User: The target is an SH3 beta-barrel fold-containing protein from Xanthocytophaga: MKALSNFRLLVMQKAWNLVKETGITLAQALKDAWALVKLQAVKALMKLGAVLVTFRKVDGTVTTRKATRKMDLIPAEKHPKYPARENEYIWVLPFFDTEKQAWRSLKAENLISFSIL

The starting antibody Fv is: VH: EVQLVQSGAEVKKPGASVKVSCKASGYTFTYASMHWVRQAPGQGLEWIGGIRLSNGETKYRQKFQGRVTMTADTSTSTVYMELSSLRSEDTAVYYCARAPNDYYDSPFDDPLDVWGQGTLVTVSS VL: DVQVTQSPSSLSASVGDRVTITCRSSQSSGEGYGVDNLSWYLHKPGKAPQLLIYEADELFSGVPDRFSGSGSGTDFTLTISSLQPEDFATYYCMQILNDIYTFGQGTKVEIK

The two are predicted to dock like this:
């Protein structure tokens, strides 16, 4: 109860900052703030293992991918050659698609759902 | 339906400037970036630059730096590209093209999914 | 600056042929958690370009499945499994790296 109320407060504060910075409606800013929080949760889970993520692709179609950021699950030749500044682009989450064997990226506003494997 | 409609053909003399418009419809204008690509006669496609419509951030190919300016009017959902100090080799068809999902602070990393009809710019003395 | 080179520059083929076009970049976009940001476009005279493939191998919605993409790093391929009369066009690959969009020089596909 208290933790959920504090979480909702933090999302509301983020949403108001988005309205102030960008001029979008509060309704859209709330959706985007929730999407960002989900993206951060998915990022944390991907560091621990594989995650099923469902998201909207560039062409608007929906897909589900088996995704990870745990280097033990990624072939060594596919490991990043340079450290990414992980917090530089908080709205974008790079992930390794284990079935395609390639890196993909996921934008917060396109994330629909996720589940642990 | 997503549509990009460009302004009409232009004939210019060397040294002049041209400003081409691209009016967007059918999507949330500020949730994308707009890019300009040209094709000179007998040549391939050449990217000129792009503008993130949420904040006005621009990136230009180095060879156009200093000659190109991209701007937008969100109230009319219109993007403009102005190219100055025109030369005969600037004769080309100029396309605007959308990259979706370019709202928040992120790299330009999306393909060009919807294109305008093109605008012929002819530079001749 | 990134350089993107297509091969061949042109080709002639018959309806039903398998056509392969290659794209080679001087620099990978897939470094530092980056996606292979390579897309393929079809361009016919007097018409706007059309997106076919993005992220090396993702088929854009509405594009016929005879088109496919493959490759990673610096080497990429567009394949047309069975060439149709409407497929004669110039094909361009395009790489995105460091916010810069770079097209290859193009490959003209002519029907015999």
């Amino acid at each position: 109860m208290k933790a959920l109320s504090n979480f909702r407060l933090l999302v509301m504060q983020k949403a108001w900052n988005l309205v102030k910075e960008t001029g979008i409606t509060l309704a859209q800013a709330l959706k985007d703030a929730w999407a960002l929080v989900k993206l951060q949760a998915v990022k944390a889970l991907m560091k621990l293992g594989a995650v099923l993520v469902t998201f909207r692709k560039v062409d608007g179609t929906v897909t589900t991918r088996k995704a990870t950021r745990k280097m033990d699950l990624i072939p060594a030749e596919k490991h990043p050659k340079y450290p990414a500044r992980e917090n530089e682009y908080i709205w974008v989450l790079p992930f390794f698609d284990t079935e395609k064997q390639a890196w993909r990226s996921l934008k917060a506003e396109n994330l629909i759902s996720f589940s642990i494997l | 339906e997503v549509q990009l409609v460009q302004s009409g053909a232009e004939v210019k003399k060397p040294g002049a400037s041209v400003k081409v418009s691209c009016k967007a419809s059918g999507y949330t204008f500020t949730y994308a970036s707009m890019h300009w690509v040209r094709q000179a006669p007998g040549q391939g496609l050449e990217w000129i630059g792009g503008i993130r419509l949420s904040n006005g951030e621009t990136k230009y190919r180095q060879k156009f730096q200093g000659r190109v300016t991209m701007t937008a009017d969100t109230s009319t959902s219109t993007v403009y590209m102005e190219l100055s100090s025109l030369r005969s080799e600037d004769t080309a068809v100029y396309y605007c093209a959308r990259a979706p999902n370019d709202y928040y602070d992120s790299p330009f990393d999306d393909p060009l999914d919807v294109w305008g009809q093109g605008t012929l710019v002819t530079v001749s003395s | 600056d990134v350089q993107v080179t297509q091969s061949p520059s042109s080709l002639s083929a018959s309806v039903g042929d398998r056509v392969t076009i290659t794209c080679r970049s001087s620099q990978s976009s897939g470094e530092g958690y980056g996606v292979d940001n390579l897309s393929w476009y079809l361009h016919k005279p007097g018409k706007a370009p059309q997106l076919l493939i993005y992220e090396a191998d993702e088929l854009f919605s509405g594009v016929p499945d005879r088109f496919s993409g493959s490759g990673s790093g610096t080497d990429f391929t567009l394949t047309i499994s069975s060439l149709q009369p409407e497929d004669f066009a110039t094909y361009y690959c395009m790489q995105i790296l460091n916010d810069i969009y770079t097209f290859g020089q193009g490959t003209k596909v002519e029907i015999k």

Where do they meet?

Expert: Every structure and binding effect here is computed, not measured. Numbering is sequential along each chain, and residues without a heavy-chain or light-chain label are the target's. CDR-H3 surrounds Lys107 with aspartates, CDR-L1 lies against Pro80, Pro94 and Trp103, and acidic CDR-L2 faces Lys57, Arg65, Lys100 and Arg104.

User: Round one puts aspartate in place of heavy-chain Asn101, phenylalanine in place of heavy-chain Tyr104, tyrosine in place of light-chain Leu59 and lysine in place of light-chain Ser61. What happens?

Expert: Predicted affinity is far lower than for the parent sequence, the best design so far. No reliable pose emerges. Phenylalanine lacks the hydroxyl that hydrogen-bonds to Asp32, but any of the substitutions could be responsible.

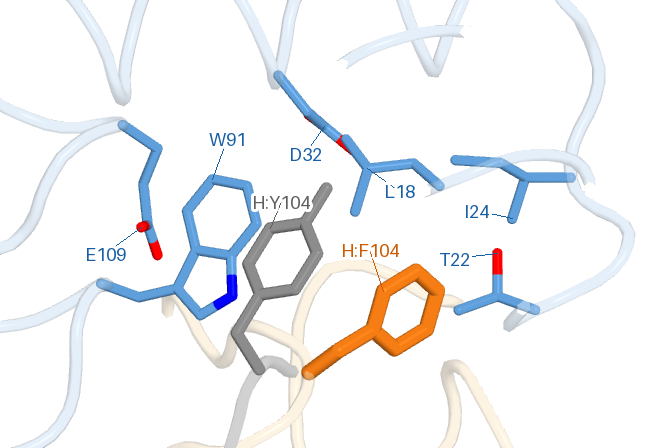
Phenylalanine (orange) in place of heavy-chain Tyr104 (gray), with target Asp32 and Trp91 (blue). These views use one predicted model apiece and draw its polar contacts as dashes; some don't hold up in repeat predictions, and the text doesn't count them.

User: And phenylalanine in place of heavy-chain Pro111, with serine in place of light-chain Val35?

Expert: The pair comes out far behind in the prediction. The proline rests on Val58, the valine on Arg104 and Ser105. The variant's placement is too uncertain to show what replaces those contacts.

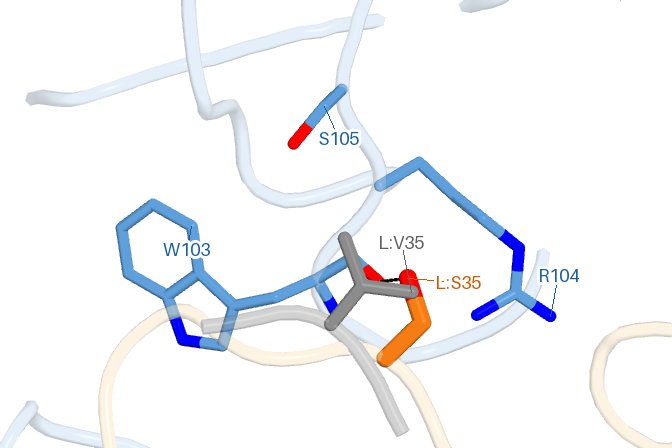
Serine in place of light-chain Val35, with Trp103, Arg104 and Ser105.

User: Glutamate in place of heavy-chain Pro111, with tryptophan in place of light-chain Gly32?

Expert: The modelled interaction gets much weaker, with no dependable pose. Losing proline's rigidity may unsettle CDR-H3, or tryptophan may fit poorly where glycine skims Pro80 and Tyr82.

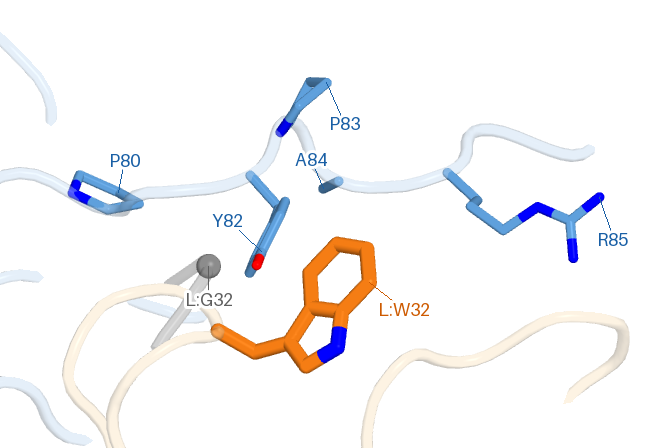
Tryptophan in place of light-chain Gly32, with Pro80, Tyr82 and Ala84.

User: What about proline in place of heavy-chain Ser106 and leucine in place of light-chain Ile100?

Expert: Predicted affinity is essentially unchanged, so the parent sequence stays. Proline sits against Tyr89 and Val92, which serine only grazes, but contacts lost elsewhere with Ile24 and Arg104 may offset that. Neither light-chain side chain steadily reaches the target.

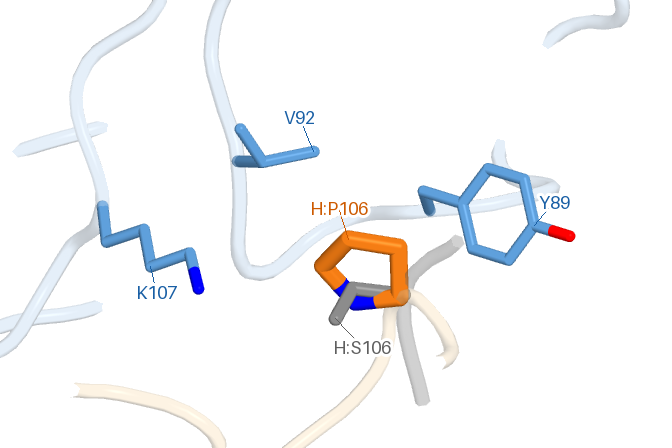
Proline in place of heavy-chain Ser106, with Tyr89, Val92 and Lys107.

User: Tyrosine in place of light-chain Gly32 and proline in place of light-chain Gly34?

Expert: Predicted affinity is higher, and both enter the parent sequence. The glycines hardly engage the target. Tyrosine lies against Arg85, Tyr89 and Pro94 and hydrogen-bonds to the Tyr89 backbone, while proline meets Pro80 and Trp103. Together they plausibly cover this ring-rich surface and stiffen the loop.

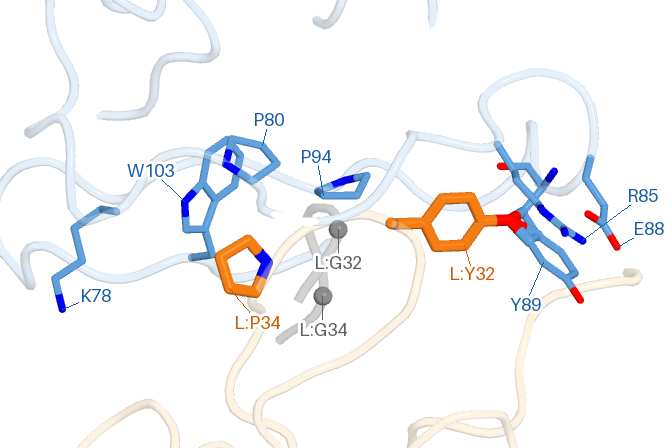
Tyrosine and proline in place of light-chain Gly32 and Gly34, with Pro80, Tyr89 and Trp103.

User: Isoleucine in place of light-chain Gly30 and histidine in place of light-chain Tyr54?

Expert: This is expected to hurt. Isoleucine, like glycine, only brushes the target, and histidine keeps tyrosine's contact with Val58. A more polar ring may suit valine less, but the contacts give no clear explanation.

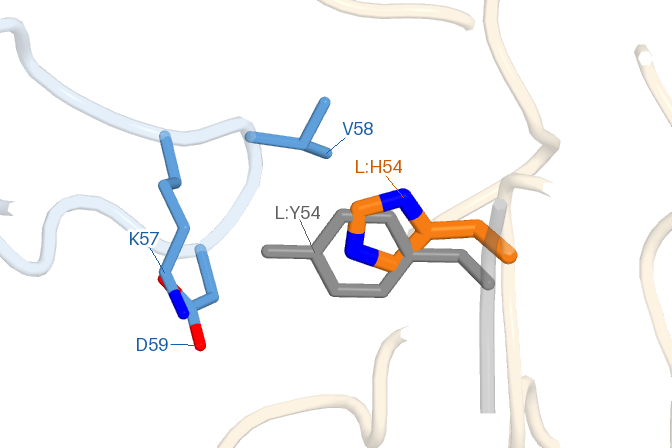
Histidine in place of light-chain Tyr54, with Lys57, Val58 and Asp59.

User: How does threonine in place of light-chain Ser28 fare, with tyrosine in place of light-chain Glu58?

Expert: Predicted affinity is much lower. Glutamate forms salt bridges with Lys57, Arg65 and Lys100, whereas tyrosine merely leans on Lys57. Losing that charge probably matters more than losing serine's faint contact with Lys81.

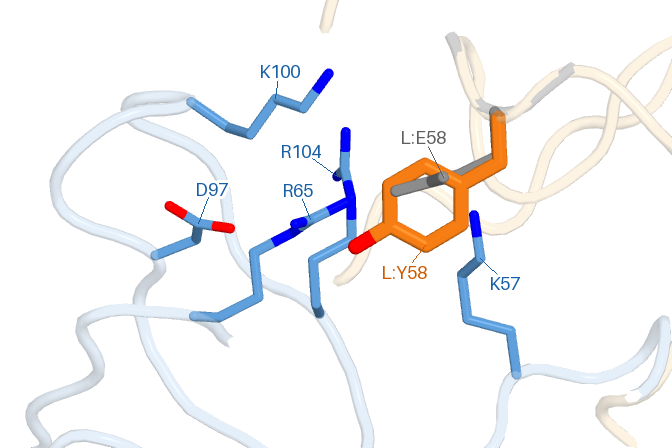
Tyrosine in place of light-chain Glu58, with Lys57, Arg65 and Lys100.

User: Tryptophan in place of light-chain Gly30 and leucine in place of light-chain Tyr54?

Expert: In the prediction, this round finishes far behind. Tryptophan reaches Lys78 and leucine still meets Val58, but light-chain Val35 loses Trp103. The added bulk may shift CDR-L1, or the missing aromatic ring may matter.

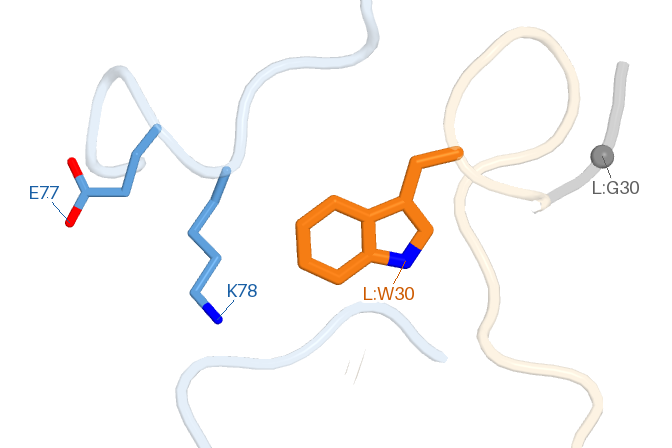
Tryptophan in place of light-chain Gly30, with Glu77 and Lys78, the old binder overlaid on the new pose.

User: Tyrosine in place of heavy-chain Asn101, again with leucine in place of light-chain Tyr54?

Expert: The modelled interaction gets far weaker, and no trustworthy pose remains. Asparagine takes part in a backbone hydrogen bond with Lys107, which a bulky ring might disturb, but neither substitution is tested alone.

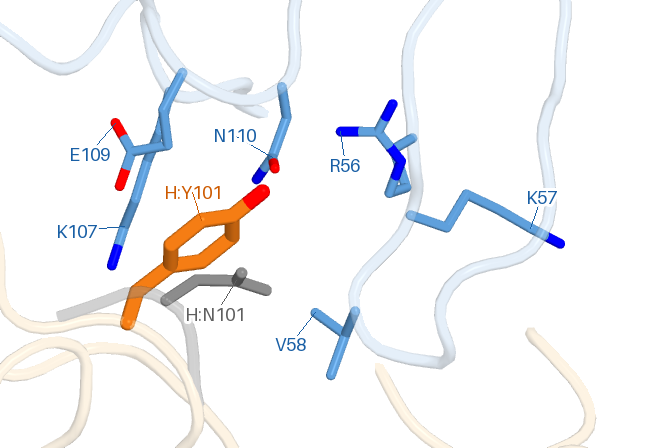
Tyrosine in place of heavy-chain Asn101, overlaid on the earlier pose, with Val58 and Lys107.

User: Round ten has histidine in place of heavy-chain Tyr103, threonine in place of light-chain Ser29, serine in place of light-chain Asp57 and arginine in place of light-chain Ser61. The result?

Expert: The prediction is about level, and nothing carries forward. Histidine settles against Trp91 and Glu109, and arginine extends from Asp59 to Thr61. Those gains may balance trading aspartate's salt bridges to Lys100 and Arg104 for serine's hydrogen bond to Arg104. Threonine makes no lasting contact.

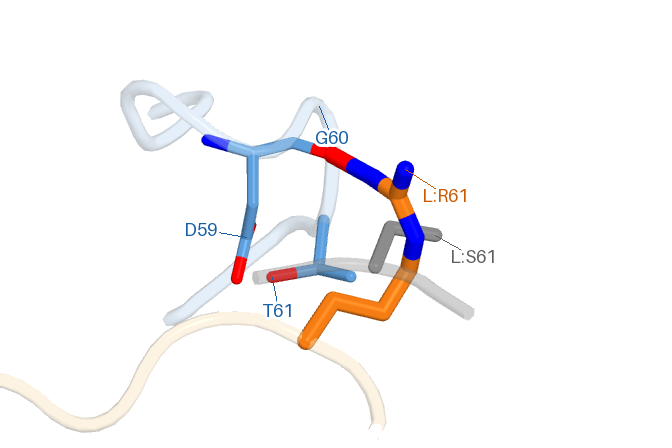
Arginine in place of light-chain Ser61, with Asp59 and Thr61.

User: Glutamate in place of heavy-chain Asp102, glycine in place of light-chain Tyr32, and leucine in place of both light-chain Tyr33 and light-chain Asp57?

Expert: Together they are expected to hurt. Glycine gives up tyrosine's hold on Tyr89. The neighboring leucine keeps only Pro94, losing hydrogen bonds to Arg69 and Glu86, and the other leucine cannot form salt bridges with Lys100 and Arg104. These losses seem likelier causes than glutamate, which grazes Lys107 as aspartate does.

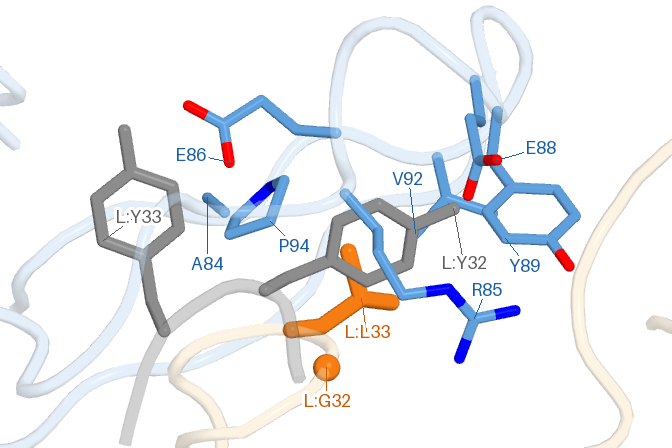
Glycine and leucine in place of light-chain Tyr32 and Tyr33, with Arg85, Tyr89 and Pro94.

User: Alanine in place of light-chain Pro34 and leucine in place of light-chain Phe60?

Expert: Predicted affinity is lower. Alanine loses proline's close fit against Pro80 and Trp103, while leucine retains the Asp59 contact. That suggests proline matters, although light-chain Glu58 also loses its bridge to Lys100.

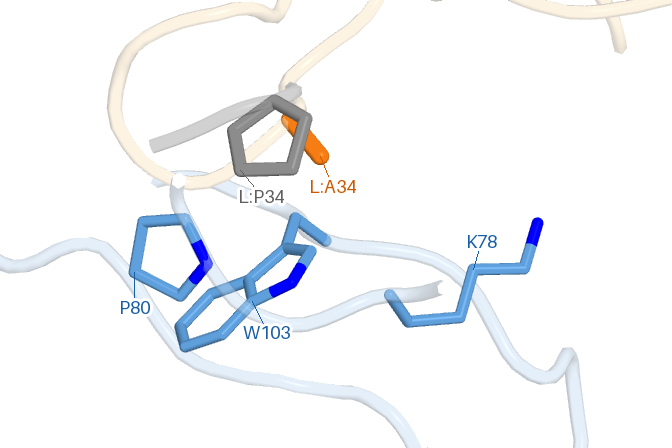
Alanine in place of light-chain Pro34, with Pro80 and Trp103.

User: Glutamine in place of heavy-chain Tyr31 and phenylalanine in place of heavy-chain Pro107?

Expert: This comes out ahead in the prediction and becomes the parent sequence. Glutamine drops a marginal contact with Gln28. Phenylalanine covers Glu88 as well as Tyr89, and heavy-chain Asp105 gains a salt bridge to Lys107. The larger ring may seat the loop better, though its effect is not isolated.

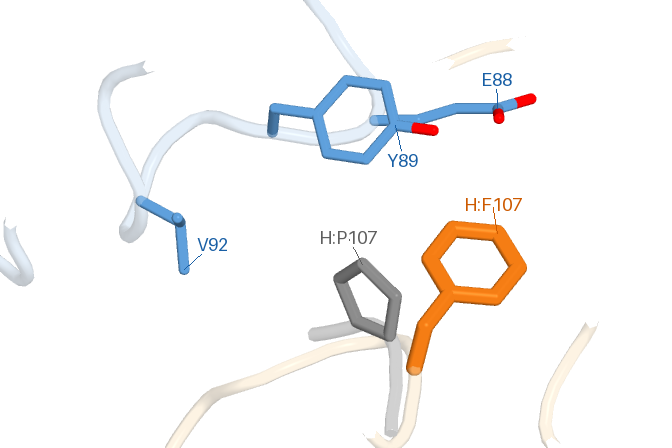
Phenylalanine in place of heavy-chain Pro107, with Glu88, Tyr89 and Val92.

User: Phenylalanine in place of heavy-chain Ser54, glycine in place of heavy-chain Asp102, lysine in place of heavy-chain Tyr103 and valine in place of heavy-chain Asp105?

Expert: The modelled interaction gets stronger, and all four are kept. Phenylalanine reaches Thr22 and Ile24, where serine has no stable contact. Glycine makes a backbone hydrogen bond to Glu109, and lysine forms a salt bridge with Asp32, both replacing loosely engaged residues. Valine gives up a salt bridge to Lys107 but nestles against it, Trp91 and Val92. Better nonpolar coverage and charge pairing probably share the credit.

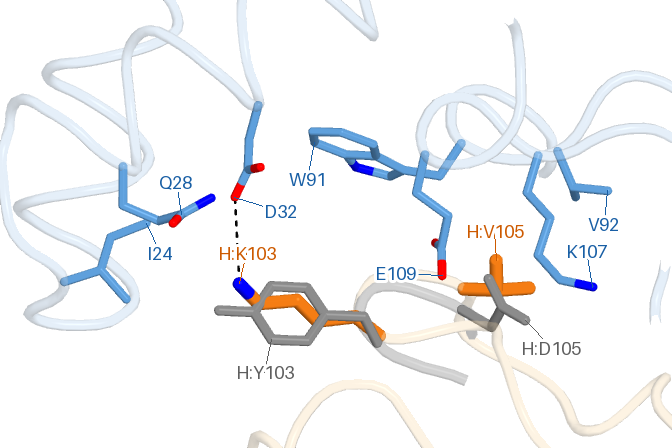
Valine and lysine in place of heavy-chain Asp105 and Tyr103, with Asp32, Trp91 and Lys107.

User: Which design is best overall?

Expert: This one, with predicted affinity far higher than at the start: VH: EVQLVQSGAEVKKPGASVKVSCKASGYTFTQASMHWVRQAPGQGLEWIGGIRLFNGETKYRQKFQGRVTMTADTSTSTVYMELSSLRSEDTAVYYCARAPNGKYVSFFDDPLDVWGQGTLVTVSS VL: DVQVTQSPSSLSASVGDRVTITCRSSQSSGEYYPVDNLSWYLHKPGKAPQLLIYEADELFSGVPDRFSGSGSGTDFTLTISSLQPEDFATYYCMQILNDIYTFGQGTKVEIK

It carries heavy-chain Gln31, Phe54, Gly102, Lys103, Val105 and Phe107, plus light-chain Tyr32 and Pro34.

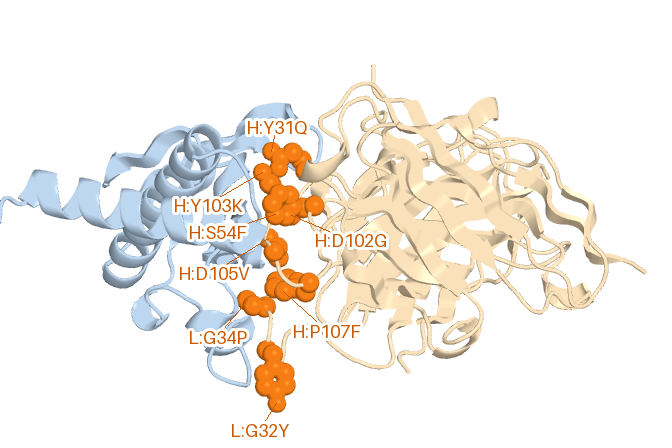
The final complex, target pale blue and binder pale orange, with substituted side chains as orange spheres.

User: What does this target want from a binder?

Expert: The predictions favor matched charges: acidic light-chain residues 55, 57 and 58 facing the basic patch around Arg104, heavy-chain aspartates 109 and 110 at Lys107, and heavy-chain Lys103 at Asp32, which also hydrogen-bonds to heavy-chain Tyr104.

They also favor rings and nonpolar side chains: light-chain Tyr32, Tyr33 and Pro34 across the surface around Tyr82, Pro94 and Trp103, heavy-chain Val105 and Phe107 around Val92, and heavy-chain Phe54 on Ile24.

They disfavor variants that neutralize light-chain Glu58, strip those CDR-L1 rings, enlarge light-chain Gly30, or replace light-chain Tyr54, heavy-chain Asn101 or heavy-chain Pro111. Every round combines substitutions, so each position's lesson remains an inference.